Target, prefoldin subunit beta from Thermofilaceae: MSVDQQTIAKYQQTLEELRAVTLSIQQYRGRLLEIERTLKALEQSQGGFVYRSMGNILIQTPREEVMKELNSEKELLQLRLEEFTKREKLLRERLASLEKQLRSALPTSSGAG

Starting nanobody, numbered sequentially along the chain: ELQLVESGGGLVQAGGSLTVSCAASGRTISDSVAGWSRQAPGKERELVAGISSGGTTKYADSVKGRFTISRDNAKNTLYLQMNSLKPEDTAMYYCAALADIAKVGGSLKFRLYWGQGTQVTVSG

Modelled complex:
Amino acid sequence: MSVDQQTIAKYQQTLEELRAVTLSIQQYRGRLLEIERTLKALEQSQGGFVYRSMGNILIQTPREEVMKELNSEKELLQLRLEEFTKREKLLRERLASLEKQLRSALPTSSGAG
Amino acid sequence: ELQLVESGGGLVQAGGSLTVSCAASGRTISDSVAGWSRQAPGKERELVAGISSGGTTKYADSVKGRFTISRDNAKNTLYLQMNSLKPEDTAMYYCAALADIAKVGGSLKFRLYWGQGTQVTVSG
Repeated sequence: MSVDQQTIAKYQQTLEELRAVTLSIQQYRGRLLEIERTLKALEQSQGGFVYRSMGNILIQTPREEVMKELNSEKELLQLRLEEFTKREKLLRERLASLEKQLRSALPTSSGAG
Repeated sequence: ELQLVESGGGLVQAGGSLTVSCAASGRTISDSVAGWSRQAPGKERELVAGISSGGTTKYADSVKGRFTISRDNAKNTLYLQMNSLKPEDTAMYYCAALADIAKVGGSLKFRLYWGQGTQVTVSG
């Protein structure tokens, strides 16, 4: 594979990875927002128990247990989101660098040489 | 399916050290964000340490400087090194991992997995 073909392939790979990372970030932020809303609703609840859906049945679960589990998930999601945000920045910088390399090769040395 | 099994808990004197381990099976944990939570009787479960897939660590203020989380990807194992242990560190310690699962209808899904826990008791 020629140097120009290798650069084009790397650019396409980087763009595909950036799209995947961006979608993942959206999914993690969505879940984080859902957790925050759920925790707020649980804090406003007067009961000591809530009902969790398990298939077609509801199981009575201590409110505080659900809150503890959601807080642990929130912490791990924040760490995951931080990692993916850094990855997104690196991919955007790499994409910009590859675009510069491709522009500096115009007119393209096609490797027919 | 990812399974997590903790070990290495026990009785230790205040000021002592202990390492707990979390062996993962069913899939690798190298791509997961993972952590350790603890729960003492009558107290809330709290995440004490987390580690990203890239190795970035995070600690609760109550254990910062005393606990170290690490992961050995070759052994598929998560560790928590606990130094300068205090009686208030007495708790059941649970391994947790947040892992991506297969796409469903074009949406990425992820799931939080927990181990069964290992007891750490600090006398003192």

All structures and binding outcomes described here were computed, not measured.

## Candidate 1: T56->L

After T56->L in CDR2, the binder was predicted to hold the target more tightly than the starting design did. Threonine had only grazed target L79 and K86, whereas leucine packed against L79 and E82. The longer nonpolar side chain probably covered this helical surface better, outweighing a lost backbone hydrogen bond between binder K43 and target K68. This candidate became the baseline.

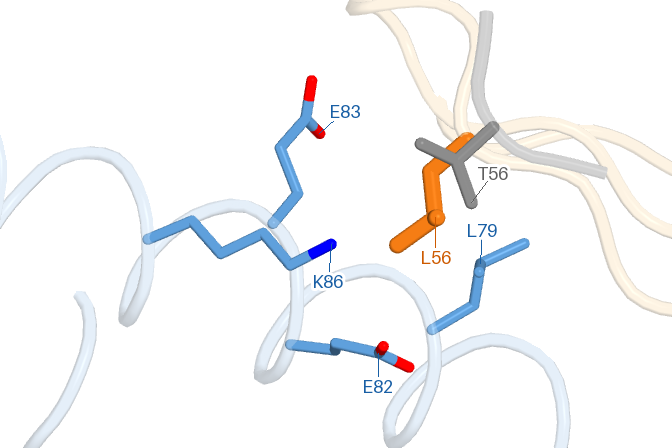
T56->L near target L79, E82, E83 and K86, with the old side chain in gray, the new one in orange and target residues in blue. Here and below, any dashes link polar atoms that lie close in one sampled model; some don't hold up in repeat predictions, and the text doesn't count them.

## Candidate 2: L56->G

L56->G was classed by the prediction as affinity-lowering. Removing the side chain presumably gave up the packing against target L79 and E82, although the glycine variant could not be placed reliably enough to confirm this. L56 was retained.

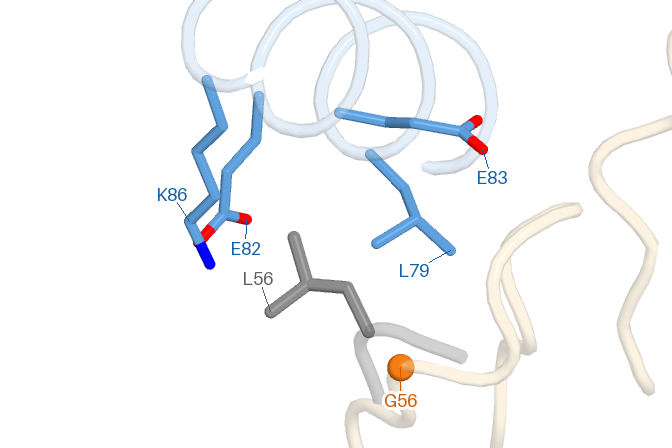
L56->G near target L79, E82, E83 and K86.

## Candidate 3: S52->P

The computed outcome of S52->P in CDR2 was a loss of binding. Serine had touched and hydrogen-bonded to target E83. Proline lay against L79 and E83 without that bond, while binder L56 lost its packing with target L79 and E82, and binder L98 lost contact with target L76. The rigid ring may have distorted the loop, and the change was dropped.

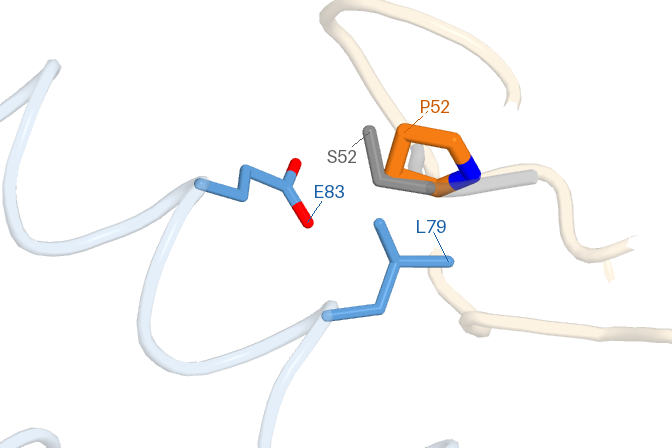
S52->P near target L79 and E83.

## Candidate 4: L108->Q

Built from the baseline, the CDR3 variant L108->Q was modelled as neither a stronger nor a weaker binder. Leucine had rested against target Q27, which glutamine only brushed, suggesting that close packing there was dispensable. L108 was kept.

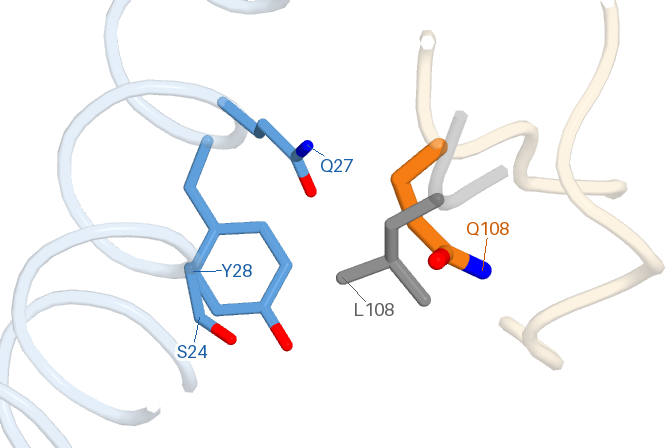
L108->Q near target S24, Q27 and Y28.

## Candidate 5: S52->A

The S52->A variant was expected to bind more strongly than the baseline. Alanine gave up the serine hydrogen bond to target E83 and packed against L79 and E83. Binder G55 and L56 gained backbone hydrogen bonds to E83, and binder L112 reached target S72, while binder E44 and F110 lost contact with target K68 and L77, respectively.

Proline had touched the same residues as alanine, so the benefit probably came from a small side chain that let CDR2 settle around E83. The new baseline carried T56->L + S52->A.

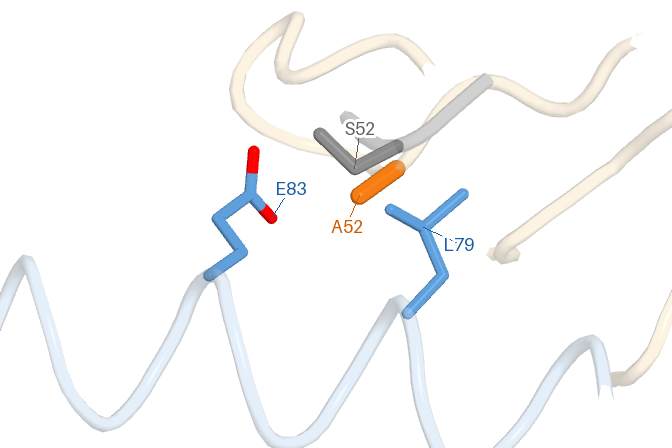
S52->A near target L79 and E83.

## Candidate 6: L56->I

After L56->I, the predicted hold on the target was looser than that of the baseline. Leucine had spanned target L79, E82 and E83, whereas isoleucine touched only E83, and the backbone hydrogen bonds from binder positions 55 and 56 to E83 disappeared. Hydrophobicity alone therefore seemed insufficient: isoleucine, like threonine, branches next to the backbone, which may fit this site poorly. L56 stayed.

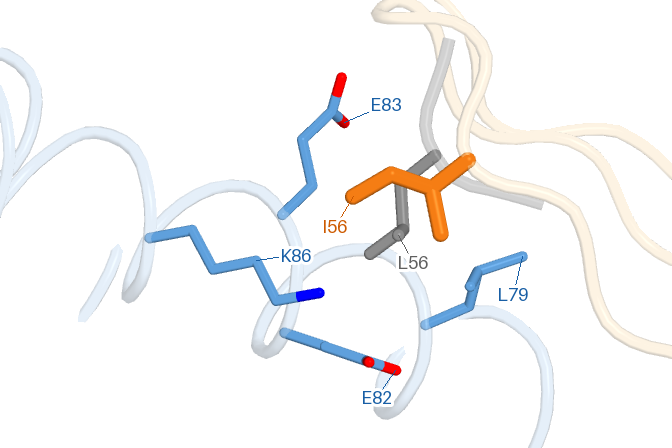
L56->I near target L79, E82, E83 and K86.

## Candidate 7: L108->S

L108->S was predicted to be affinity-lowering. Packing against target Q27 dwindled to a marginal contact, and binder L56 lost its backbone hydrogen bond to target E83. Glutamine had loosened the same Q27 contact without penalty on the earlier baseline, so an indirect effect of the short serine on loop shape seemed more plausible. The change was not kept.

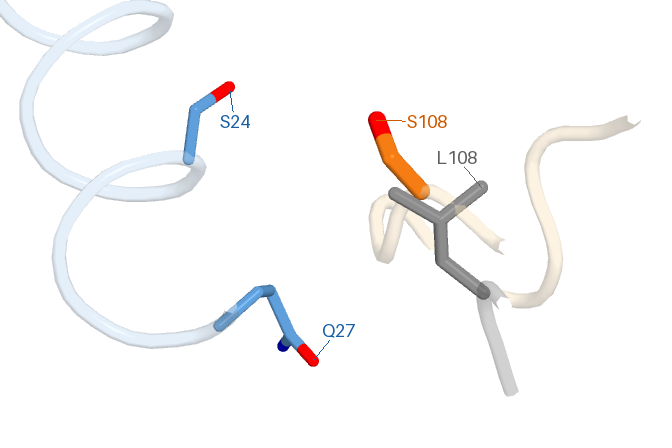
L108->S near target S24 and Q27.

## Candidate 8: L108->P

The modelled result of L108->P was a loss of binding. Proline preserved the packing against target Q27, but binder G55 and L56 lost their backbone hydrogen bonds to target E83. Contact with Q27 thus did not explain the results at this position, and a constrained CDR3 may instead have shifted how the binder sat. The baseline was unchanged.

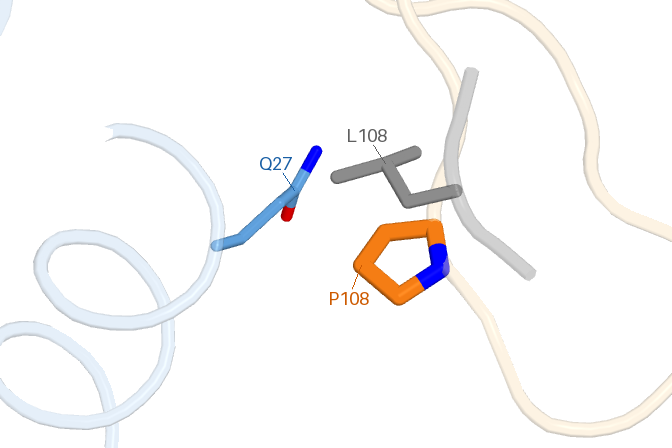
L108->P near target Q27.

## Candidate 9: L98->Q

The CDR3 variant L98->Q was computed to bind neither more strongly nor more weakly than its parent baseline. Leucine had packed against target E73, L76 and L77, while glutamine kept L76 and formed side-chain and backbone hydrogen bonds with R80. Target R80 also gained contact with binder F110 but lost its backbone hydrogen bond with binder D31. The polar gains apparently offset the losses, and L98 was retained.

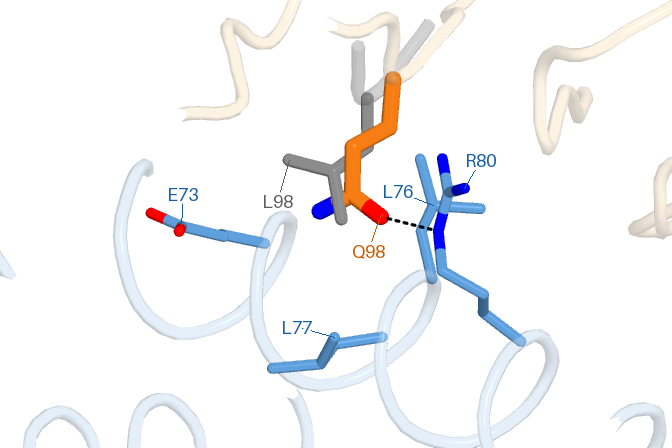
L98->Q near target E73, L76, L77 and R80.

## Candidate 10: G54->N

The CDR2 variant G54->N was expected to bind on par with the baseline. Asparagine kept the backbone hydrogen bond to target E83 and added packing there, but binder G55 and L56 lost their contacts with that residue. Renewed packing of binder E44 against target K68 and binder F110 against target L77 may have compensated. G54 was kept.

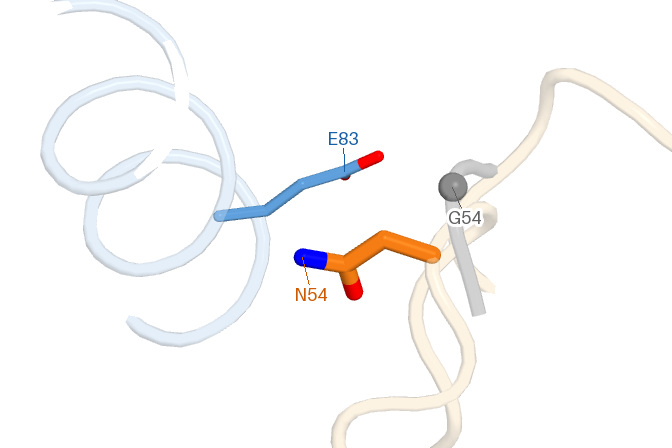
G54->N near target E83.

## Candidate 11: F110->Q

After F110->Q in CDR3, the binder was predicted to grip the target more tightly than the baseline did. Phenylalanine had lain against target Y28 and R31. Glutamine kept Y28, released R31 and hydrogen-bonded to target R80, while binder D100 gained a hydrogen bond to Y28. An amide can accept a hydrogen bond from arginine, and it probably suited this partly polar site better than a phenyl ring. The change joined the baseline.

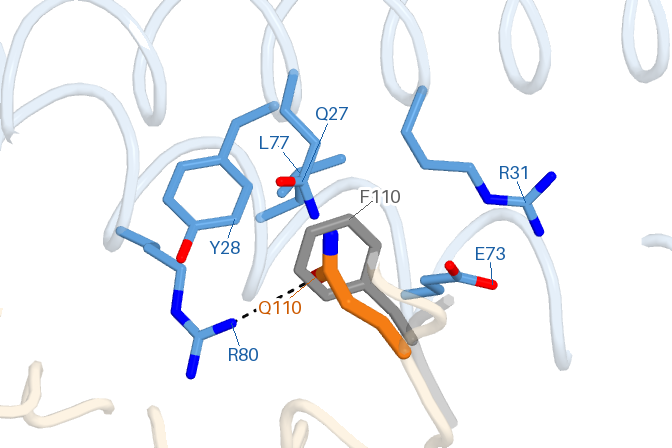
F110->Q near target Q27, Y28, R31, E73, L77 and R80.

## Candidate 12: G55->N

The prediction marked G55->N in CDR2 as affinity-lowering. Glycine had formed a backbone hydrogen bond to target E83, whereas asparagine made no lasting target contact. Backbone hydrogen bonds between binder L56 and target E83 and between binder L98 and target R80 also vanished, although binder R45 gained contact with target K68. The turn may need a conformation that glycine adopts most easily, and G55 stayed.

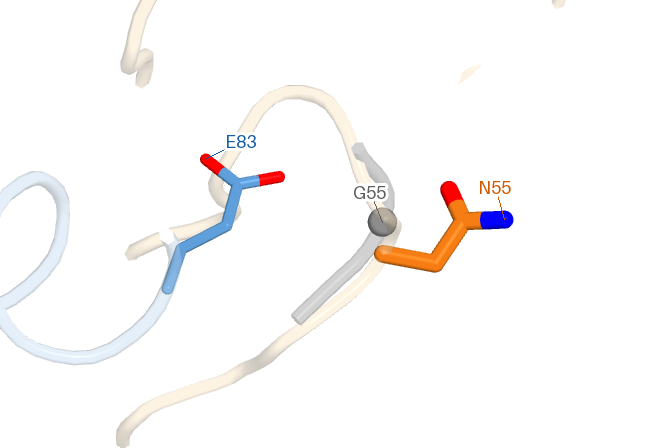
G55->N near target E83.

## Candidate 13: A102->G

The computed outcome of A102->G in CDR3 was no real difference in binding. Neither residue engaged the target consistently, so the methyl group probably contributed little. A102 was retained.

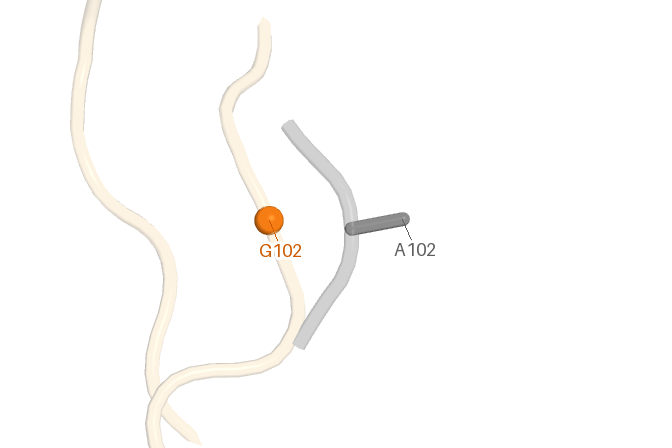
A102->G, with no target residue close enough to be drawn.

## Candidate 14: T57->V

Derived from the baseline, the CDR2 variant T57->V was modelled as neither the stronger nor the weaker binder. Threonine had only skimmed target L79, and the similarly shaped valine made no persistent contact, suggesting that the hydroxyl mattered little. The change was not adopted.

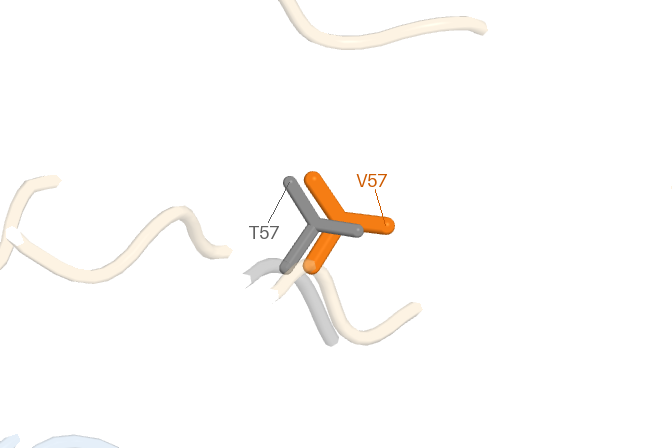
T57->V, with no target residue near enough to be shown.

## Candidate 15: A99->L

The CDR3 variant A99->L was expected to match the baseline in binding. Both residues made only glancing contact with target R80, so the added bulk apparently found no surface to cover. A99 was kept.

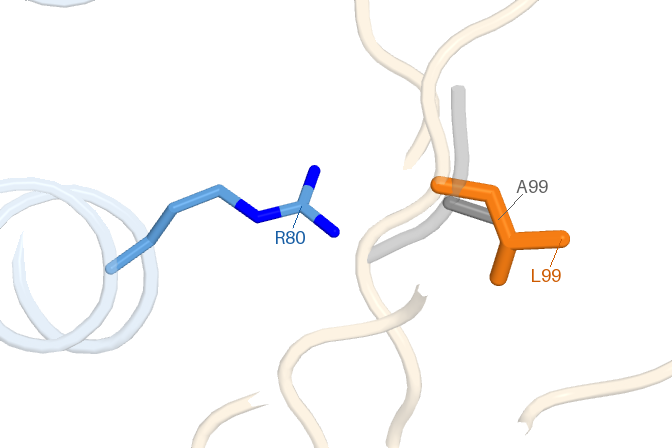
A99->L near target R80.

## Candidate 16: D100->E

After D100->E in CDR3, the binder was predicted to hold the target about as tightly as the baseline did. Both carboxylates hydrogen-bonded to target Y28 and formed a salt bridge with target R80. The extra length seemed tolerated, although binder Q110 no longer packed against Y28. D100 stayed.

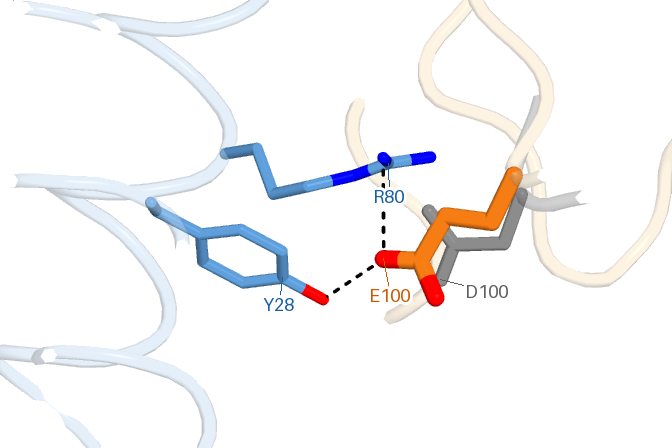
D100->E near target Y28 and R80.

## Final design and interface preferences

The best design was candidate 11, carrying S52->A + T56->L + F110->Q: ELQLVESGGGLVQAGGSLTVSCAASGRTISDSVAGWSRQAPGKERELVAGIASGGLTKYADSVKGRFTISRDNAKNTLYLQMNSLKPEDTAMYYCAALADIAKVGGSLKQRLYWGQGTQVTVSG

Its predicted binding was far better than that of the starting design, and its interface was modelled with moderate confidence.

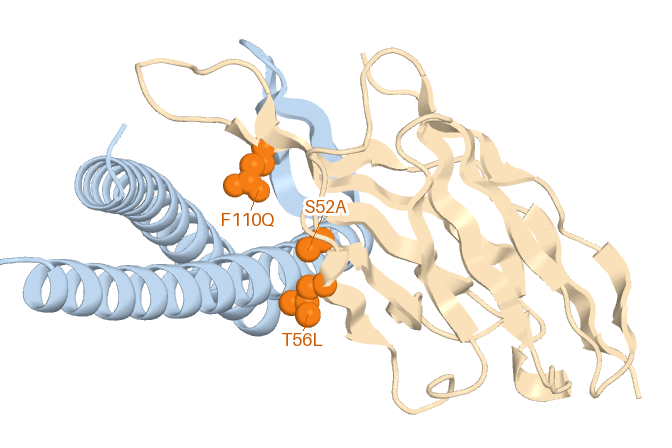
The final complex, with the target in pale blue, the binder in pale orange and the side chains that differ from the start as orange spheres.

The predictions favored a binder that covered the target's helical surface from S72 to E83, with polar anchors at R80 and E83. In binder CDR2, this meant a small alanine at 52, glycine at 55 and hydrogen bonds from residues 53 to 56 to target E83, with leucine at 56 reaching target L79 and E82. In CDR3, it meant glutamine at 110 and either acidic residue at 100, engaging target Y28 and R80. Binder V33, L47, K58, L112 and W114 supplied further packing but were not varied, and position 98 accepted leucine or glutamine.

The predictions disfavored proline at binder positions 52 and 108, serine at 108, asparagine at 55, and glycine or the beta-branched threonine and isoleucine at 56. The changes tried at the peripheral positions 57, 99 and 102 offered no predicted gain.